Researcher: What surface does this nanobody cover on its target, an HTH AraC/XylS-type domain-containing protein from Bacillales?

The target: MESGAFAAFEQIKSKLENAYMDHHRIEKMAEEYGISASYLRKLFLKYTGMGPKEYHMHIQNQQACRYLTFTDYPVREIAKLCGFYEEYHFSKMFKQLNGVSPTAYRSSQRTGE

The starting nanobody: EVQLLESGGGEVQPGGSLRLSCAASGFALSNYPMSWYRQAPGKQREWVSTIYVAGITKYAESVKGRFTISRDNAKNTLYLQMSSLRAEDTAVYYCAKVAFFGDAGSPDGVDYWGQGTLVTVKP

This is the structural model for those sequences.
Amino acid sequence: MESGAFAAFEQIKSKLENAYMDHHRIEKMAEEYGISASYLRKLFLKYTGMGPKEYHMHIQNQQACRYLTFTDYPVREIAKLCGFYEEYHFSKMFKQLNGVSPTAYRSSQRTGE
Amino acid sequence: EVQLLESGGGEVQPGGSLRLSCAASGFALSNYPMSWYRQAPGKQREWVSTIYVAGITKYAESVKGRFTISRDNAKNTLYLQMSSLRAEDTAVYYCAKVAFFGDAGSPDGVDYWGQGTLVTVKP
Repeated sequence: MESGAFAAFEQIKSKLENAYMDHHRIEKMAEEYGISASYLRKLFLKYTGMGPKEYHMHIQNQQACRYLTFTDYPVREIAKLCGFYEEYHFSKMFKQLNGVSPTAYRSSQRTGE
Repeated sequence: EVQLLESGGGEVQPGGSLRLSCAASGFALSNYPMSWYRQAPGKQREWVSTIYVAGITKYAESVKGRFTISRDNAKNTLYLQMSSLRAEDTAVYYCAKVAFFGDAGSPDGVDYWGQGTLVTVKP
């Protein structure tokens, strides 16, 4: 395992996890950390089972589910908190991954699903 | 390499039950929507059920109340518990890994298919 490349991977992964609400240009991040985008993708696939863009959206989805379960924030505000510019795009991503709209998900969590 | 290996198919009397299994390798099945499809002779492959990333389940109208999709993330295995089986349930059943951004209810959204397991419900 190459020390510099693995360290770059870990720093990028941590940034996607901690700054999930920010827009991230994965190719630019890889360049800034001195690692090719293709090698970064290899490391993400090896250690997380998904590419870096997928990983970022996986984290965004996890946080969205938490906000929907534990807060009464409007869906539009949750979309912003998770880094989505428009509620429509957030809702589409959410439904693709979770099978129901954000509103329907919230309702299912409140009835003891 | 992604692999999906179905098992549990067989012959059963009307009203009987079967449990299908799909052992997944090469990915963590909890990170993707996972579906069952089926294909009867001479018909198009049809969607049966999906379990989504957060655990929500959906079913085709023809199987609601009779089939239950589930998964065991520790064993990386998808299941379909089928009960109250009918002649029209006779088909080859396919395990399907849905693409991360794919539509789980459409074959076009499927990344990988298993090879299928035959379920035959006797007349």

Modeller: A patch of helices and adjoining loops, mixing hydrophobic and polar side chains with exposed backbone. Every structure and binding effect here is a computed, presumably reasonable estimate, not a measurement. Numbering is sequential along each chain, without an antibody scheme.

Researcher: Taking the start as our baseline, would Lys58 to Ala in CDR2 raise or lower binding?

Modeller: Lower it, the prediction says. Lys58 hydrogen-bonds to the backbone of target Gly99, which alanine's side chain cannot do. That may explain the loss, though the variant's pose is uncertain.

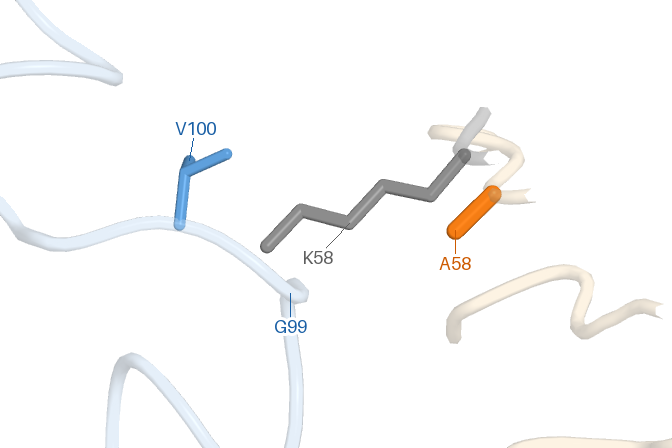
Lys58 to Ala, with the old side chain gray, the new one orange, and target Gly99 and Val100 blue. Each close-up shows one of several predicted models, with close polar atoms joined by dashes; the text goes by what most predictions agree on, which may be fewer bonds.

Researcher: Would Val53 to Glu, also in CDR2, hurt?

Modeller: Yes, it's predicted to hurt. Val53 rests against target Leu97, and their backbones share a hydrogen bond. Glutamate cannot be placed reliably, but a charge probably suits that hydrophobic neighbour poorly.

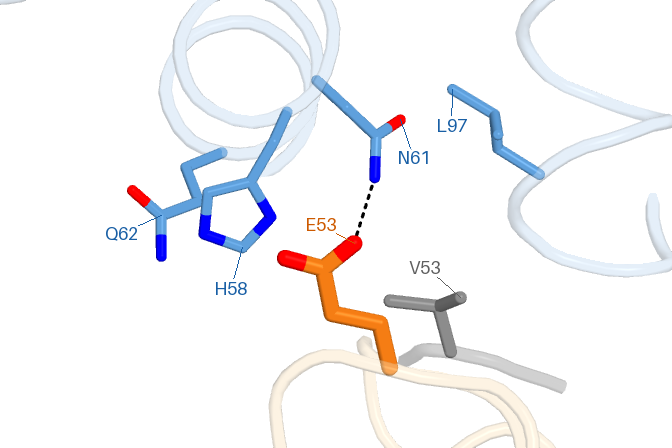
Val53 to Glu, with target His58, Asn61, Gln62 and Leu97.

Researcher: Would Asn31 to Tyr in CDR1 be preferred over the baseline?

Modeller: Yes, it's expected to bind better, and it is carried forward. Both residues touch target Met50 and His58, but the ring presumably covers them better. Binder Phe100 also gains contact with target Met50, and binder Phe101 with target Gln96.

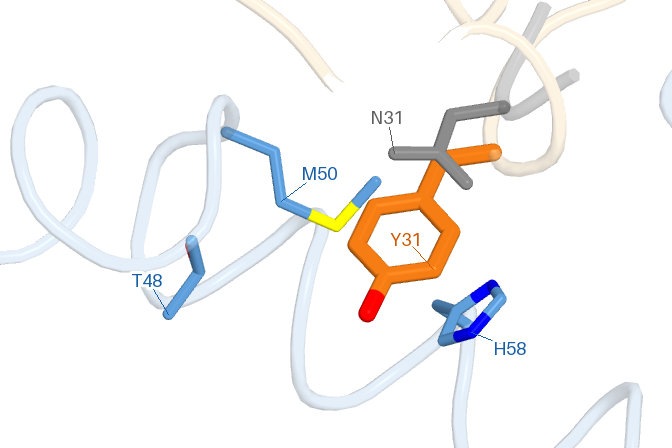
Asn31 to Tyr, with target Thr48, Met50 and His58.

Researcher: What is the expected outcome of Tyr31 to Met?

Modeller: Likely comparable to the baseline, so tyrosine stays. Methionine meets the same target residues, Met50 and His58, suggesting that a sizeable nonpolar surface serves even without a ring.

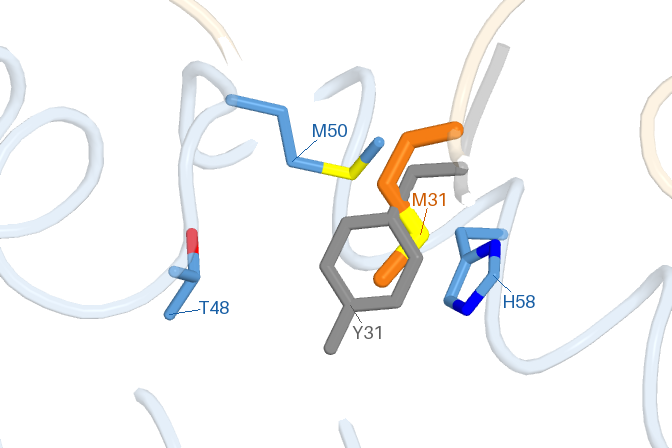
Tyr31 to Met, with target Thr48, Met50 and His58.

Researcher: What does Phe100 to Tyr in CDR3 do?

Modeller: It leaves predicted binding about unchanged, and Phe100 stays. Tyrosine keeps the contacts with target Met50, Glu54, Met57 and Leu97, and adds packing against target His58 and a hydrogen bond to its backbone. Taking the hydroxyl out of water may offset that gain.

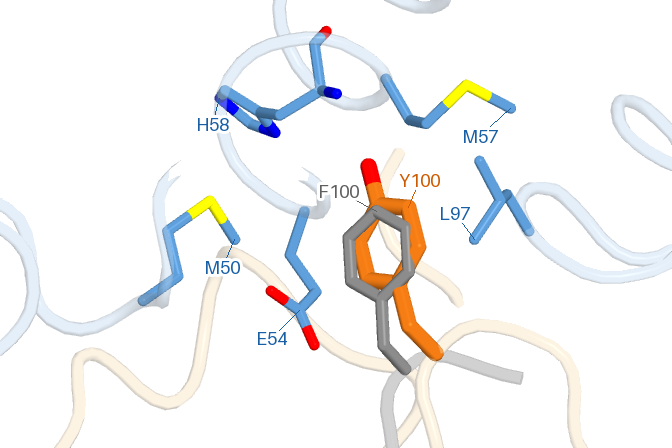
Phe100 to Tyr, with target Met50, Glu54, Met57, His58 and Leu97.

Researcher: Is the Val53 to Thr variant stronger or weaker?

Modeller: Weaker in the prediction, with no dependable pose. Threonine is shaped like valine but swaps a methyl for a hydroxyl, so even modest polarity seems unwelcome beside target Leu97.

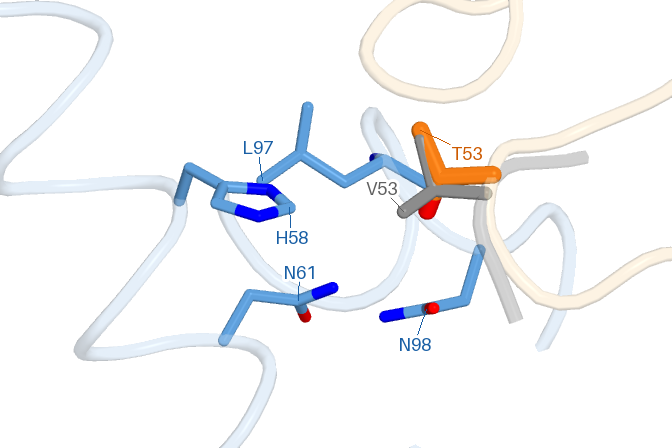
Val53 to Thr, with target His58, Asn61, Leu97 and Asn98.

Researcher: Would Ala28 to Ile in CDR1 be expected to raise or lower binding?

Modeller: Raise it, most likely, and Ile28 joins the baseline. Alanine only grazes target Thr48 and Gly49, whereas the longer isoleucine settles against Thr48. That apparently outweighs binder Phe101 losing its packing against target Gln96.

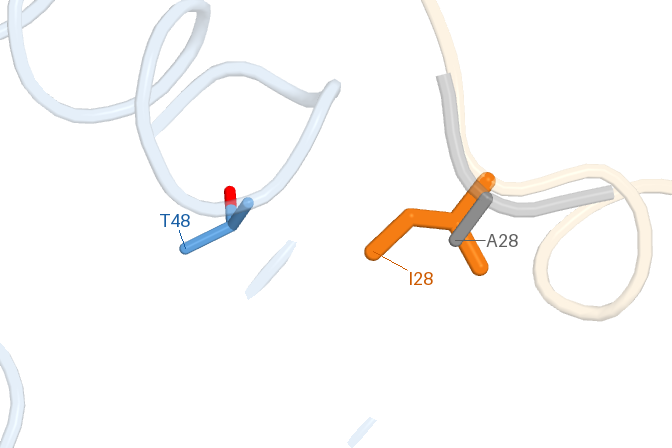
Ala28 to Ile, with target Thr48.

Researcher: With Ile28 present, would Tyr31 to Asn hurt?

Modeller: Yes, it's predicted to hurt badly. Tyrosine lies against target Met50 and His58, while asparagine keeps only Met50. The small amide probably offers this patch too little nonpolar surface.

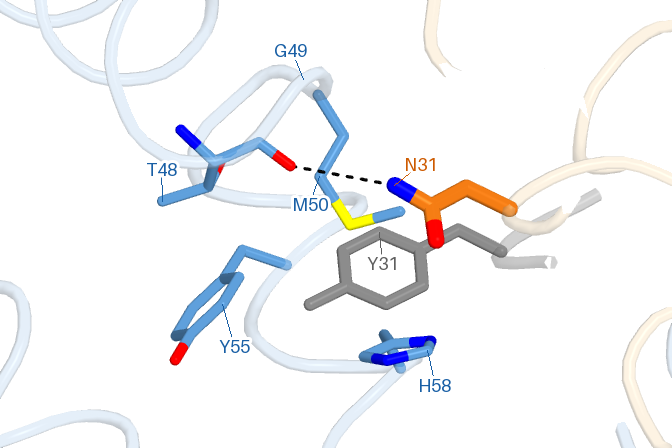
Tyr31 to Asn, with target Thr48, Gly49, Met50, Tyr55 and His58.

Researcher: Would Tyr52 to Leu in CDR2 be preferred?

Modeller: No, the baseline is predicted to bind far better. Tyr52 lies along target Leu97, Asn98 and Gly99, where a helix gives way to a loop. A flat ring may fit there better than a branched chain, though the variant's geometry is unresolved.

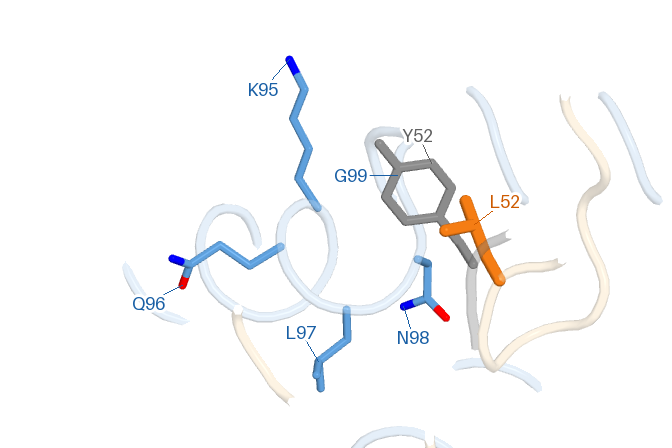
Tyr52 to Leu, with target Lys95 through Gly99.

Researcher: What should we expect from Phe101 to Leu in CDR3?

Modeller: Improved binding in the prediction, making this the new baseline. In the previous one, Phe101 only brushes target Gln96. Leucine nestles among target Met57, Met93, Gln96 and Leu97, and its backbone hydrogen-bonds to Gln96, so the smaller side chain seems to fit better. Binder Ile28 meanwhile loses its packing against target Thr48.

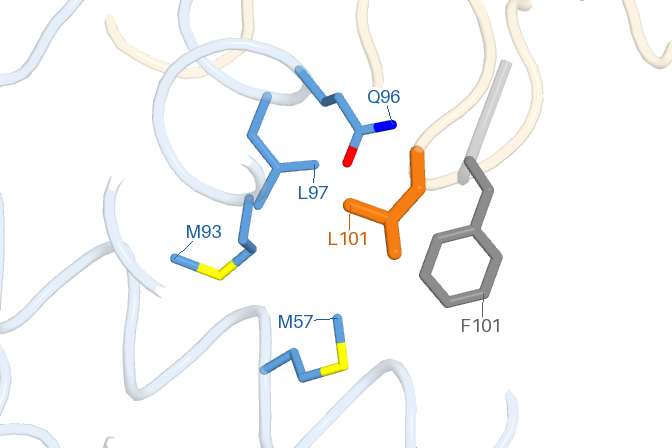
Phe101 to Leu, with target Met57, Met93, Gln96 and Leu97.

Researcher: How does Tyr52 to Gln affect binding?

Modeller: It severely impairs predicted binding, and no reliable pose emerges. Since polar glutamine and nonpolar leucine both fall well short, tyrosine's shape probably matters along target Leu97 through Gly99.

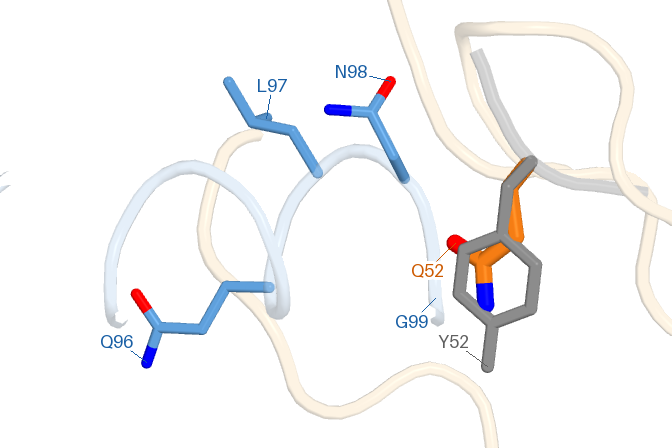
Tyr52 to Gln, with target Gln96 through Gly99.

Researcher: Does Phe100 to Ile make a stronger or weaker binder?

Modeller: Weaker, as modelled. Phenylalanine spans target Met50, Glu54, Met57, His58 and Leu97. Isoleucine keeps only Glu54 and Leu97, presumably lacking the reach, and binder Leu101 also loses contact with target Leu97.

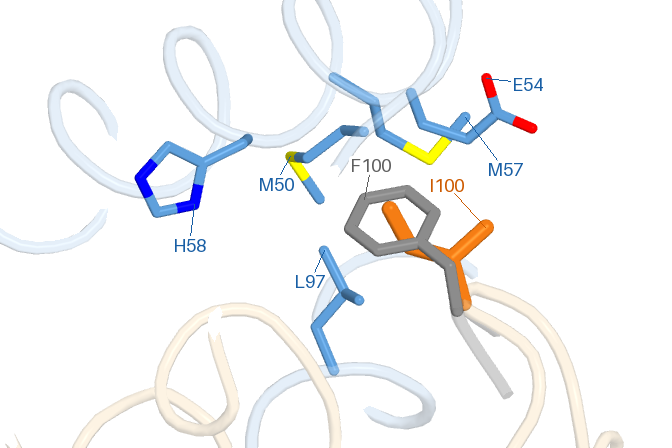
Phe100 to Ile, with target Met50, Glu54, Met57, His58 and Leu97.

Researcher: Would Phe100 to Arg raise or lower binding?

Modeller: It's expected to lower it sharply. Of the ring's target contacts, arginine retains only Glu54 and Met57, and its charge probably suits this largely hydrophobic site poorly. Binder Tyr32 loses its hydrogen bond to the backbone of target Gly49, and binder Leu101 loses target Leu97. New contacts from binder Ile28 and Pro33, to target Thr48 and Leu97 respectively, apparently cannot compensate.

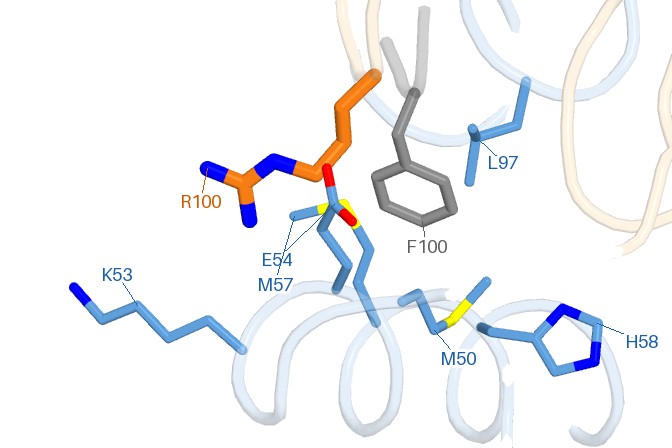
Phe100 to Arg, with target Met50, Lys53, Glu54, Met57, His58 and Leu97.

Researcher: With Leu101 in the baseline, would Tyr31 to Asn hurt?

Modeller: Yes, predicted binding falls. Here asparagine keeps both target Met50 and His58, and even hydrogen-bonds to His58, so the contacts alone don't explain the loss.

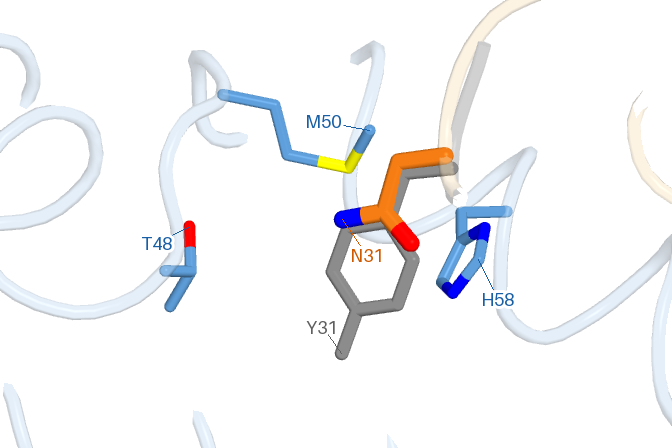
Tyr31 to Asn, with target Thr48, Met50 and His58.

Researcher: Would Tyr31 to Phe be preferred?

Modeller: No, neither is expected to bind better, so Tyr31 stays. Both rings meet target Met50 and His58, suggesting the hydroxyl contributes little.

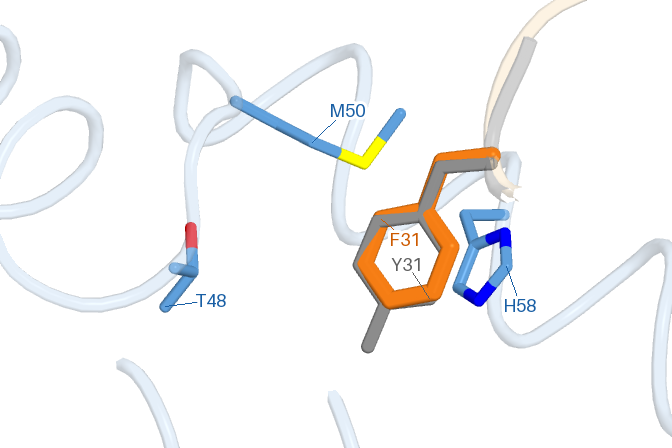
Tyr31 to Phe, with target Thr48, Met50 and His58.

Researcher: What is predicted for Ile56 to Asn in CDR2?

Modeller: Likely impaired binding, so Ile56 stays. Isoleucine sits against target Val100 and Tyr105. Asparagine trades that hydrophobic packing for a hydrogen bond to the backbone of target Asn98, apparently a poor exchange.

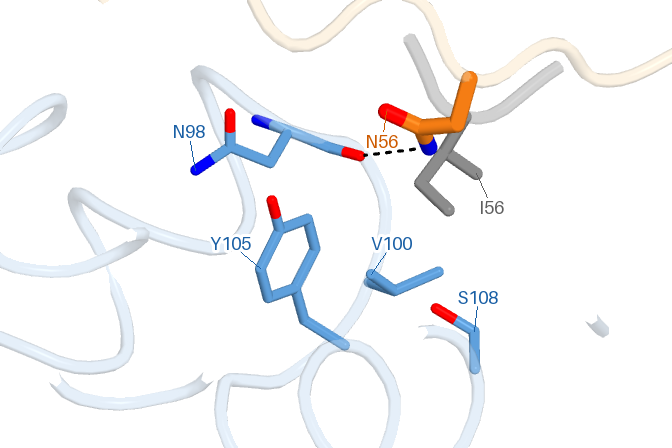
Ile56 to Asn, with target Asn98, Val100, Tyr105 and Ser108.

Researcher: Which design comes out best overall?

Modeller: The one carrying the mutations Ala28 to Ile, Asn31 to Tyr and Phe101 to Leu. It is predicted to bind far better than the start, with a confidently modelled interface.

Its sequence: EVQLLESGGGEVQPGGSLRLSCAASGFILSYYPMSWYRQAPGKQREWVSTIYVAGITKYAESVKGRFTISRDNAKNTLYLQMSSLRAEDTAVYYCAKVAFLGDAGSPDGVDYWGQGTLVTVKP

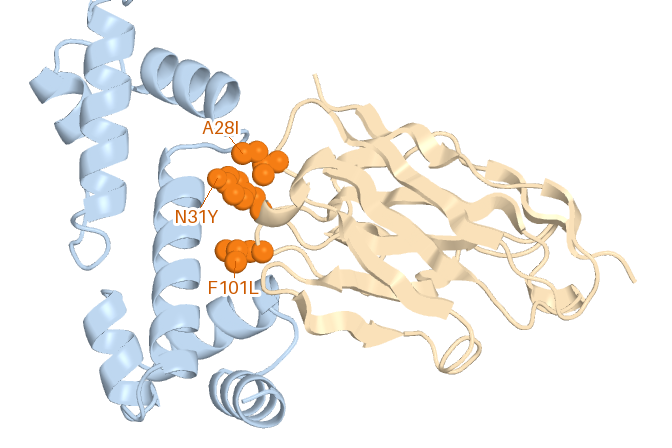
The whole final complex, with the target pale blue, the binder pale orange, and side chains that differ from the start as orange spheres.

Researcher: So what does this target want from a binder?

Modeller: The predictions favor well-fitted hydrophobic side chains. In CDR1, that means Tyr, Phe or Met at 31, against target Met50 and His58. Isoleucine is preferred to alanine at 28, though its packing does not persist in the final model.

In CDR2, they favor Tyr52 and Val53 around target Leu97, Ile56 against target Val100 and Tyr105, and Lys58 bonding to the backbone of target Gly99. In CDR3, they favor Phe or Tyr at 100, spanning target Met50, Met57 and Leu97, and leucine over phenylalanine at 101, beside target Met93.

They disfavor small polar side chains at binder positions 31, 53 and 56, glutamate at 53, arginine at 100, trimming Lys58 to alanine, and removing the rings at 52 or 100. An added hydrogen bond is not expected to make up for lost hydrophobic fit.